# Editing a minibinder against an HscB co-chaperone domain

The starting design is a 78-residue minibinder that lays two helices and a tail across its target, a Chitinophaga protein containing the C-terminal oligomerisation domain of co-chaperone HscB.

Target: MEYLDQLKGILEPGENFPLPELFKMEMLALTERLLELEMAASAEERAQFEKQVHELMGRQFLEVSEDIQAYARGKASLGQVTLLKEYYVKQKYCLRIMERLSTFASRDQVS

Starting binder: ESRLEKKGEKVAERILKEDPGNKKAAEALKKLVKSLVEYEKAGLVTPDQVDRLIDLIDDMEDVLVLNINQDEIEKLFS

Backbone model:
């Protein structure tokens, strides 16, 4: 999450950034699982889903780890900045899913 | 008539309108909403759960159909 703080402000004011369909399909799959967990999930199922989302976030980070370093040094190319904008949006959405997971009424524990 | 069904149809339509290449995402959303409506009809979800499901679909609409800028991201996750 420290990496997200380094990217704060990467999107221009009023800038629209299209997301690829593959990412949208992945987010829909996570959302479907989240909704299933809200309706009838055990603590074990919630923990497994949390692990799955964390692993996804880790894979997303590894895809841009060198680009983040270039950005921090002020040397990121235009293509690298574009990848980092996509990463920023992806990570924020995954964090929102984790927040929703922690607030479900069927959950008495922090996942 | 269902709030879930109406919201899901609206978001799916907007996804396709934004980019016809979103056909698979729109179909997946419609399938998801359809099974949620079945749960609602069966009495398997409370009104509070329906509200949270609607909120989640709203979050998805913002991510799935829109290009998101910094101000919109902060509002979405504040």
């Amino acid at each position: 999450m420290e990496y997200l703080d380094q990217l704060k402000g990467i999107l221009e004011p009023g800038e629209n950034f299209p997301l690829p369909e593959l990412f949208k399909m992945e987010m829909l799959a996570l959302t479907e699982r989240l909704l299933e967990l809200e309706m009838a999930a055990s603590a074990e199922e919630r923990a497994q889903f949390e692990k799955q989302v964390h692993e996804l976030m880790g894979r997303q980070f590894l895809e841009v780890s060198e680009d983040i370093q270039a950005y921090a040094r002020g040397k990121a190319s235009l293509g690298q900045v574009t990848l980092l904008k996509e990463y920023y949006v992806k990570q924020k959405y995954c964090l929102r899913i984790m927040e929703r997971l922690s607030t479900f009424a069927s959950r008495d524990q922090v996942s | 008539e269902s709030r879930l069904e109406k919201k899901g149809e609206k978001v799916a339509e907007r996804i396709l309108k934004e980019d016809p290449g979103n056909k698979k995402a729109a179909e997946a959303l419609k399938k998801l909403v359809k099974s949620l409506v079945e749960y609602e009809k069966a009495g398997l979800v409370t009104p509070d759960q329906v509200d949270r499901l609607i909120d989640l679909i709203d979050d998805m609409e913002d991510v799935l159909v829109l290009n998101i800028n910094q101000d919109e991201i902060e509002k979405l996750f504040s």

The binder's second and third helices cover a nonpolar strip including target Leu28, Leu35 and Met39. Alongside it, binder Arg52 pairs with target Glu38, binder Asp55 with target Arg100, and binder Asp59 with target Arg96 and Arg100. Every structure and binding outcome here is predicted, not measured.

## p.Leu53Ile, p.Asp55Lys and p.Asp59Lys

Do these third-helix edits favour binding? They are predicted to disfavour it. No reliable pose emerges, so any explanation is inference, but two lysines replacing the partners of target Arg96 and Arg100 could turn attraction into repulsion. The edit beside target Leu35, p.Leu53Ile, may also contribute.

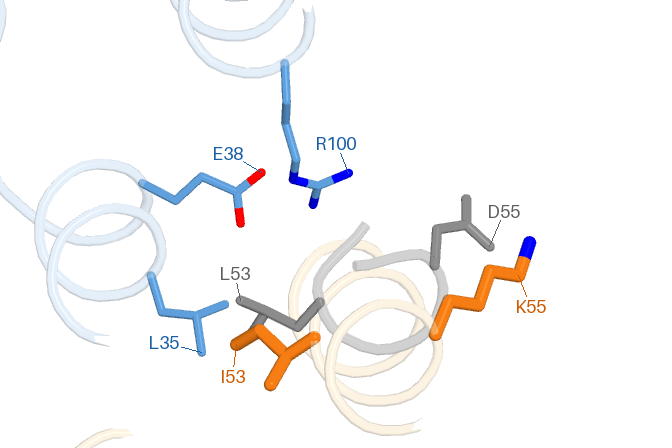
p.Leu53Ile and p.Asp55Lys, with old side chains gray, new ones orange, and target Leu35, Glu38 and Arg100 blue. Dashes in these pictures mark polar contacts in a single prediction; the discussion ignores those that don't recur across predictions.

## p.Leu29Ile, p.Leu56Glu and p.Phe77Tyr

Would these swaps be an upgrade? No, more of a predicted wash. Binder Glu56 gains a salt bridge to target Arg100, binder Ile29 only grazes target Leu28, and the tail's Tyr77 shifts toward target Leu95 and Glu99. Gains and losses may cancel.

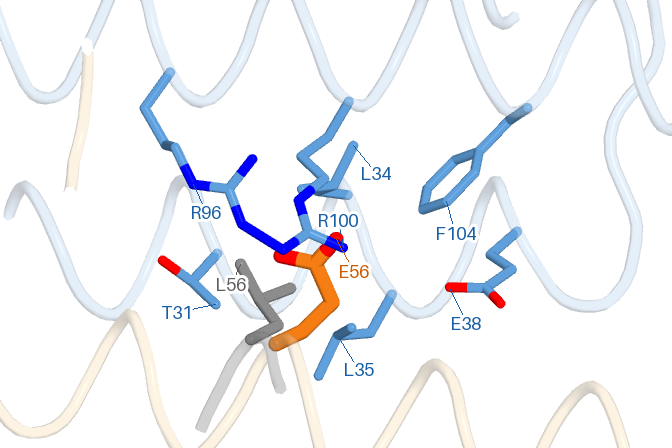
p.Leu56Glu with target Leu34, Leu35 and Arg100.

## p.Leu56Ile

Should this design bind worse than the current lead, still the starting binder? No, it is predicted to bind far better, and takes over. Midway along the third helix, isoleucine keeps leucine's contacts with target Leu34, Leu35 and Arg100 but leaves Thr31. Binder Leu53 now reaches target Met39, and binder Asp19 pairs with target Lys24. Branching closer to the backbone may seat the helix better.

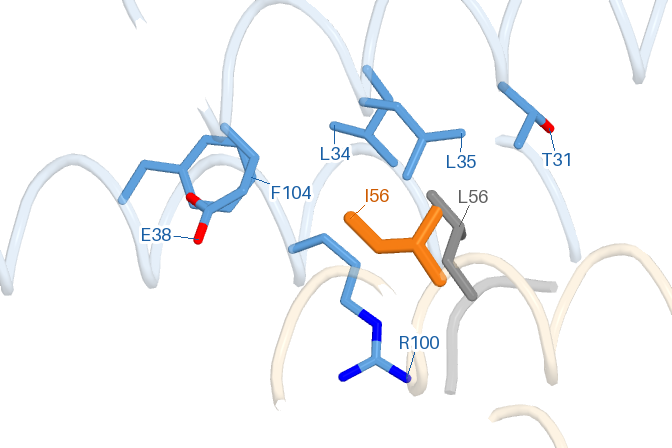
p.Leu56Ile with target Thr31, Leu34, Leu35 and Arg100.

## p.Asp55Ser

Does serine here help or hurt? The prediction says neither. Binder Ser55 replaces the salt bridge to target Arg100 with hydrogen bonds, suggesting that this position can manage without a charge.

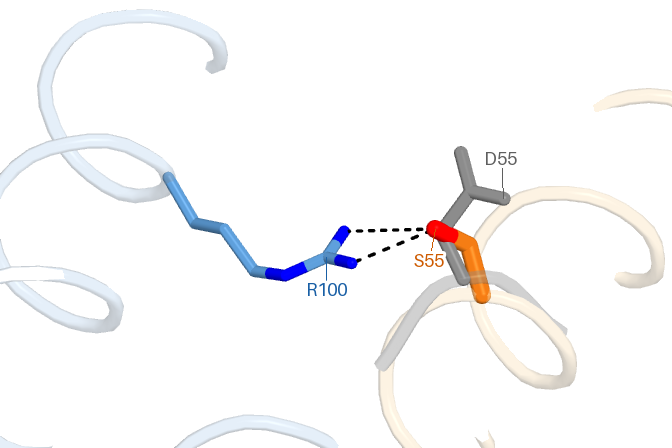
p.Asp55Ser with target Arg100.

## p.Leu53Met, p.Val63Leu and p.Phe77Trp

Are three larger side chains an upgrade? Yes, a predicted upgrade, and all are kept. Binder Val63 touches only target Tyr93, whereas leucine also reaches Leu19, Phe23 and Met27. Binder Met53 keeps the same partners, and Trp77 makes no lasting contact. Fuller nonpolar packing at position 63 is a plausible cause, though it is not isolated.

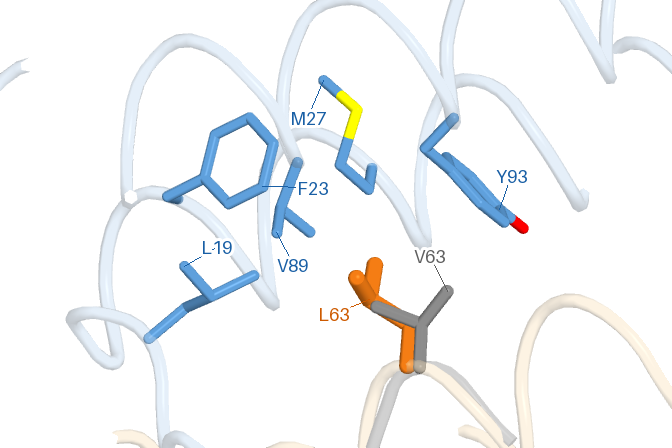
p.Val63Leu with target Leu19, Phe23, Met27 and Tyr93.

## p.Ala28Lys, p.Met53Leu and p.Ile56Leu

Should this combination bind worse than the current lead? Yes, it is predicted to. Binder Lys28 gains a salt bridge to target Glu32, but position 53 loses target Glu38 and Met39. Restoring binder Leu56 also undoes an edit that helps on its own, making it a likely contributor.

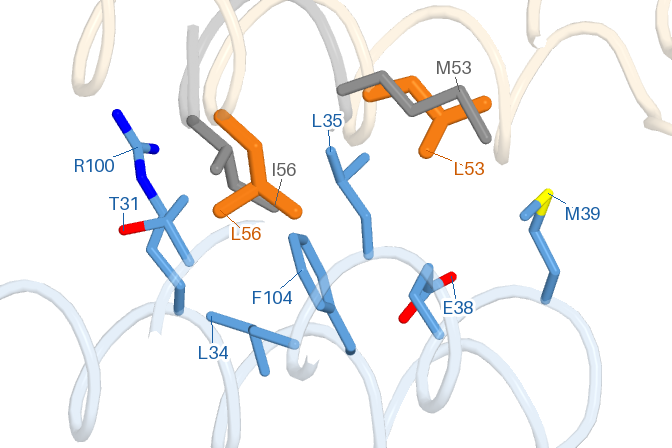
p.Ile56Leu and p.Met53Leu with target Thr31, Leu35 and Met39.

## p.Ile73Val

Does trimming this tail residue favour or disfavour binding? It is expected to do neither. Neither side chain holds a consistent target contact here, so losing a methyl group probably matters little.

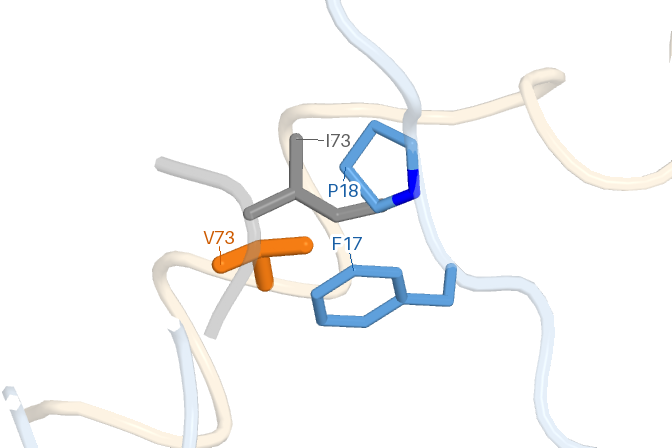
p.Ile73Val with target Phe17 and Pro18.

## p.Ile56Phe

Suppose phenylalanine goes in: is that an upgrade? No, a large predicted downgrade. The ring reaches target Thr31 and Tyr93 but gives up Leu35 and Phe104, while binder Gln49 loses its hydrogen bond to the backbone of target Met39. The bulk seems to disturb how the helix sits.

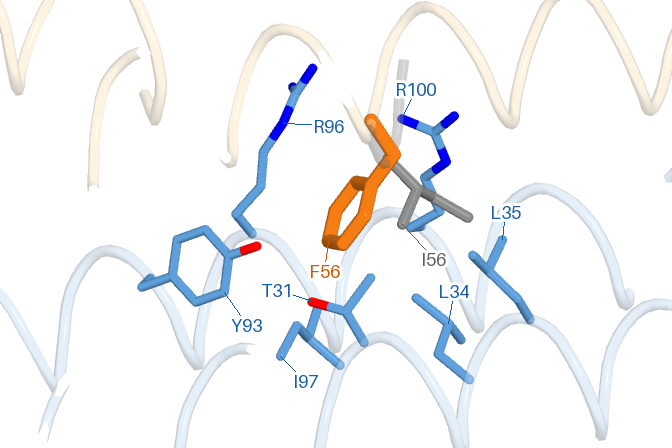
p.Ile56Phe with target Thr31, Leu34, Leu35 and Tyr93.

## p.Arg52Tyr

Should tyrosine here weaken binding? No, the prediction is about the same. Binder Arg52 pairs with target Glu38 but lies near the like-charged target Arg107. Tyrosine removes both attraction and repulsion while touching target Arg100, Thr103 and Phe104, apparently an even trade.

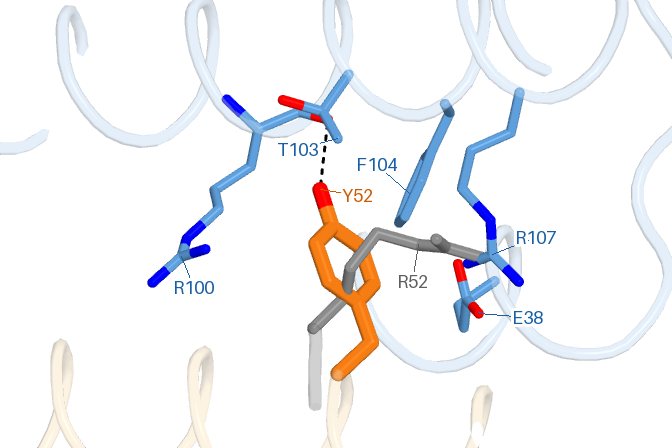
p.Arg52Tyr with target Glu38, Phe104 and Arg107.

## p.Asp59Ser, p.Met60Leu and p.Trp77Phe

Do these edits favour binding? They are predicted to disfavour it strongly. Binder Ser59 offers a hydrogen bond to target Arg96 in place of salt bridges to Arg96 and Arg100. Binder Leu60 loses target Met27 and Tyr93, and position 77 stays disengaged. The lost charge is a plausible cause, but the edits cannot be separated.

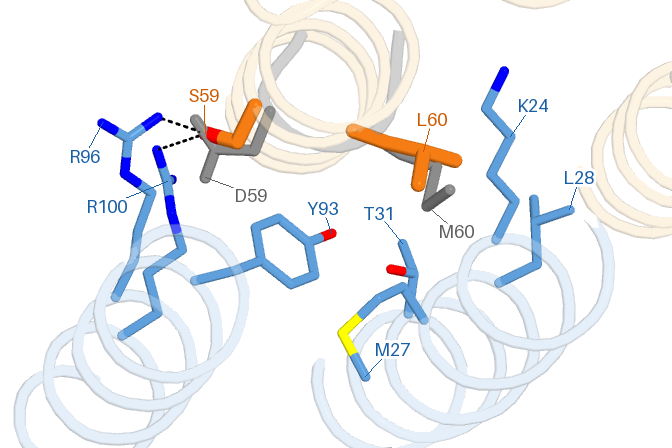
p.Met60Leu and p.Asp59Ser with target Met27, Tyr93, Arg96 and Arg100.

## p.Met60Ala, p.Asn67Arg and p.Leu76Met

Would this trio be an upgrade? No, it is modelled as a wash. Binder Ala60 only skims the target, binder Arg67 lets go of target Asn16, and binder Met76 adds a backbone hydrogen bond to target Arg96. The contacts do not explain why losing so much packing costs so little.

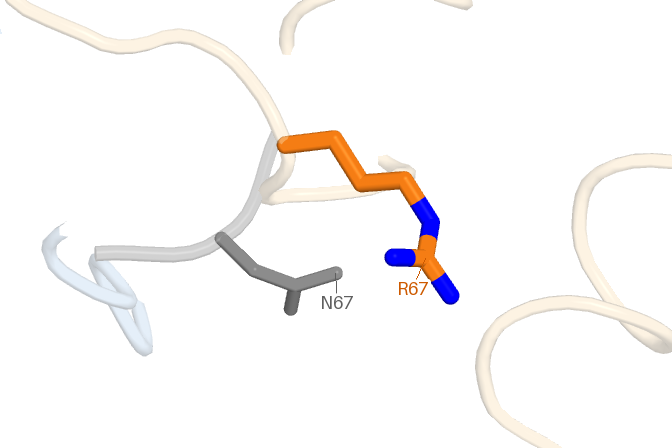
p.Asn67Arg, with the old binder laid onto the new pose and no target residue close enough to draw.

## p.Ala25Ile, p.Tyr39Lys and p.Met60Leu

Should this design bind worse than the current lead? No, it is expected to bind better, and all three edits carry forward. On the second helix, Ile25 rests against target Glu21, Lys24, Met25 and Leu28, a patch alanine hardly reaches. Binder Lys39 retains target Met39, while binder Leu60 covers less than methionine. The new packing may drive the gain, though it is not tested alone.

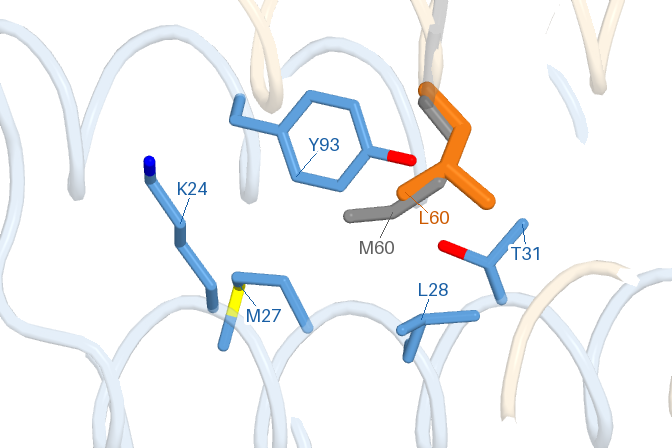
p.Met60Leu with target Met27, Leu28, Thr31 and Tyr93.

## p.Leu60Phe

Does a ring here help or hinder binding? Neither, in the prediction. Binder Phe60 keeps target Leu28 and Thr31 and adds Met27, while binder Ile56 loses target Arg100. Position 60 appears tolerant of different nonpolar shapes.

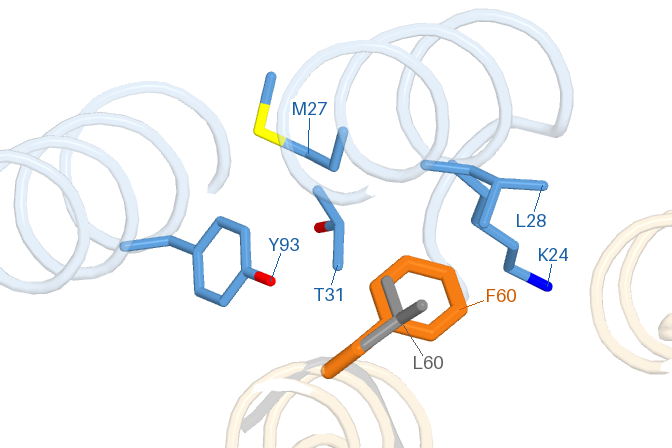
p.Leu60Phe with target Met27, Leu28 and Thr31.

## p.Ile56Lys

Is lysine an upgrade? No, a predicted downgrade. It keeps isoleucine's partners and adds a salt bridge to target Glu38, but binder Gln49 loses its hydrogen bond to target Met39. Placing a charge beside the target's leucines may cost more than the bridge repays.

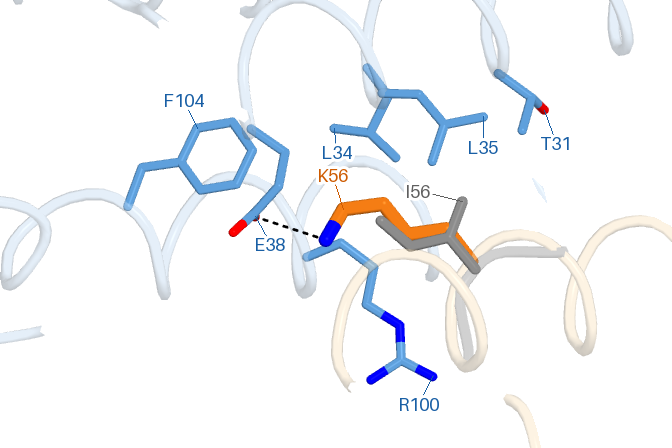
p.Ile56Lys with target Leu34, Leu35 and Glu38.

## p.Lys24Ser

Should this second-helix edit weaken binding? No, predicted binding improves, making this the current lead. Both side chains merely brush target Glu21 and Met25, so local contacts offer no explanation. The benefit may be indirect: binder Leu64 gains target Leu28, and binder Ile68 settles against target Phe17 with a hydrogen bond between their backbones.

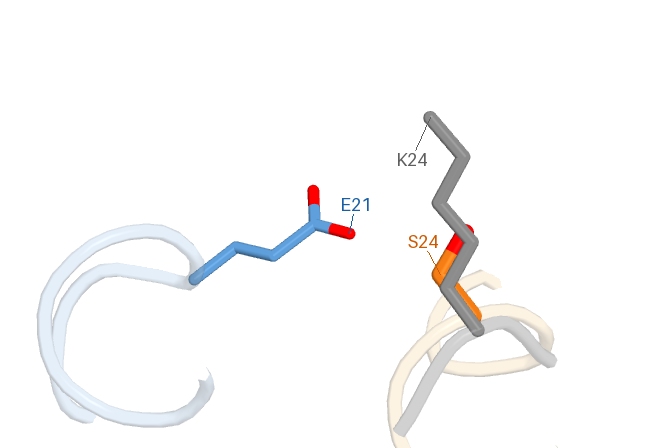
p.Lys24Ser with target Glu21.

## p.Asn69Ile, p.Glu74Lys and p.Trp77Phe

Do these tail edits favour binding? They are computed to disfavour it. In the current lead, Asn69 hydrogen-bonds to target Gly14, Glu15 and Lys85, and nonpolar isoleucine loses those links. Binder Lys74 drops a backbone hydrogen bond to target Lys92. Binder Trp77, by now engaged, touches target Val89 and Arg96, which phenylalanine misses. Any of these losses could matter.

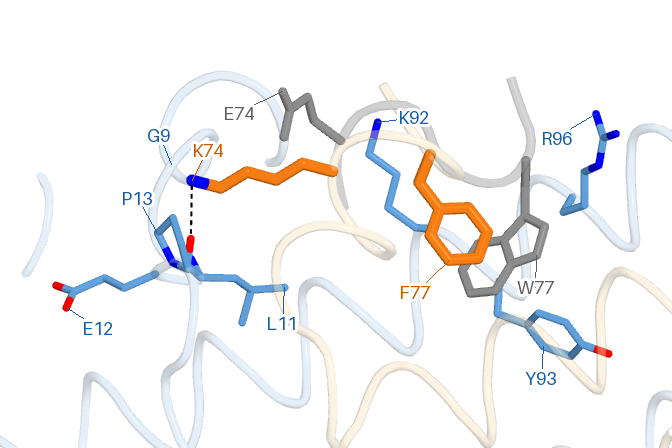
p.Trp77Phe and p.Glu74Lys with target Pro13, Lys92 and Tyr93, the old binder laid onto the new pose.

## p.Ile56Tyr, p.Asn69Ser and p.Leu76Glu

Would swapping these in be an upgrade? No, a modelled downgrade. Binder Tyr56 adds a hydrogen bond to target Glu38, but binder Ser69 loses asparagine's network, and position 76 moves its backbone hydrogen bond from target Lys92 to Arg96. Bulk at position 56, a looser tail or both could be responsible.

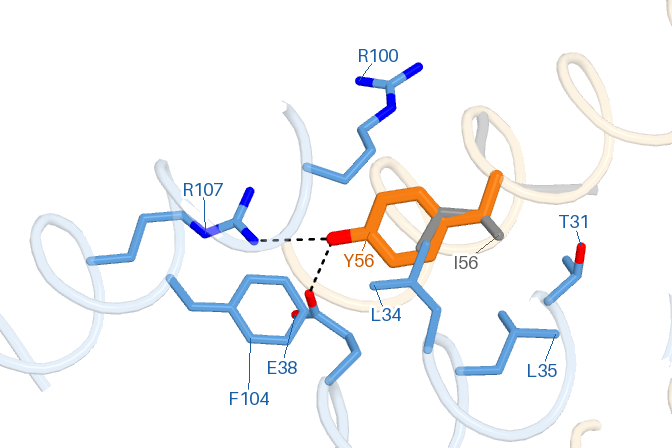
p.Ile56Tyr with target Leu35, Glu38, Arg100 and Phe104.

## What this target wants from a binder

The best design is the one that adds p.Lys24Ser to p.Ala25Ile, p.Tyr39Lys, p.Leu53Met, p.Leu56Ile, p.Met60Leu, p.Val63Leu and p.Phe77Trp. It is predicted to bind far better than the start, with a confidently modelled interface.

Final binder: ESRLEKKGEKVAERILKEDPGNKSIAEALKKLVKSLVEKEKAGLVTPDQVDRMIDIIDDLEDLLVLNINQDEIEKLWS

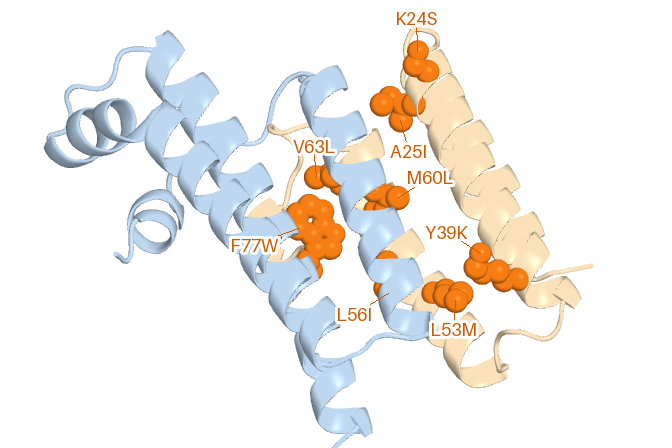
The final complex, with the target pale blue, the binder pale orange and changed side chains as orange spheres.

The predictions favour a nonpolar binder face over the target's leucine and methionine strip. The clearest preference is for compact, branched isoleucine at binder position 56, where leucine, phenylalanine and lysine each fare worse. Binder Ile25 and Leu63 extend the packing, though both arrive with other edits, and position 60 seems forgiving.

Around that face, the predictions favour keeping binder Asp59 opposite target Arg96 and Arg100, and binder Asn69 against the target loop around Gly14. Replacing either looks risky, although that evidence comes from combined edits. At binder position 24, serine is preferred to lysine, while positions 52 and 55 each tolerate an uncharged hydrogen-bonding residue. Above all, avoid trading the fit at position 56 for extra bulk or an extra salt bridge.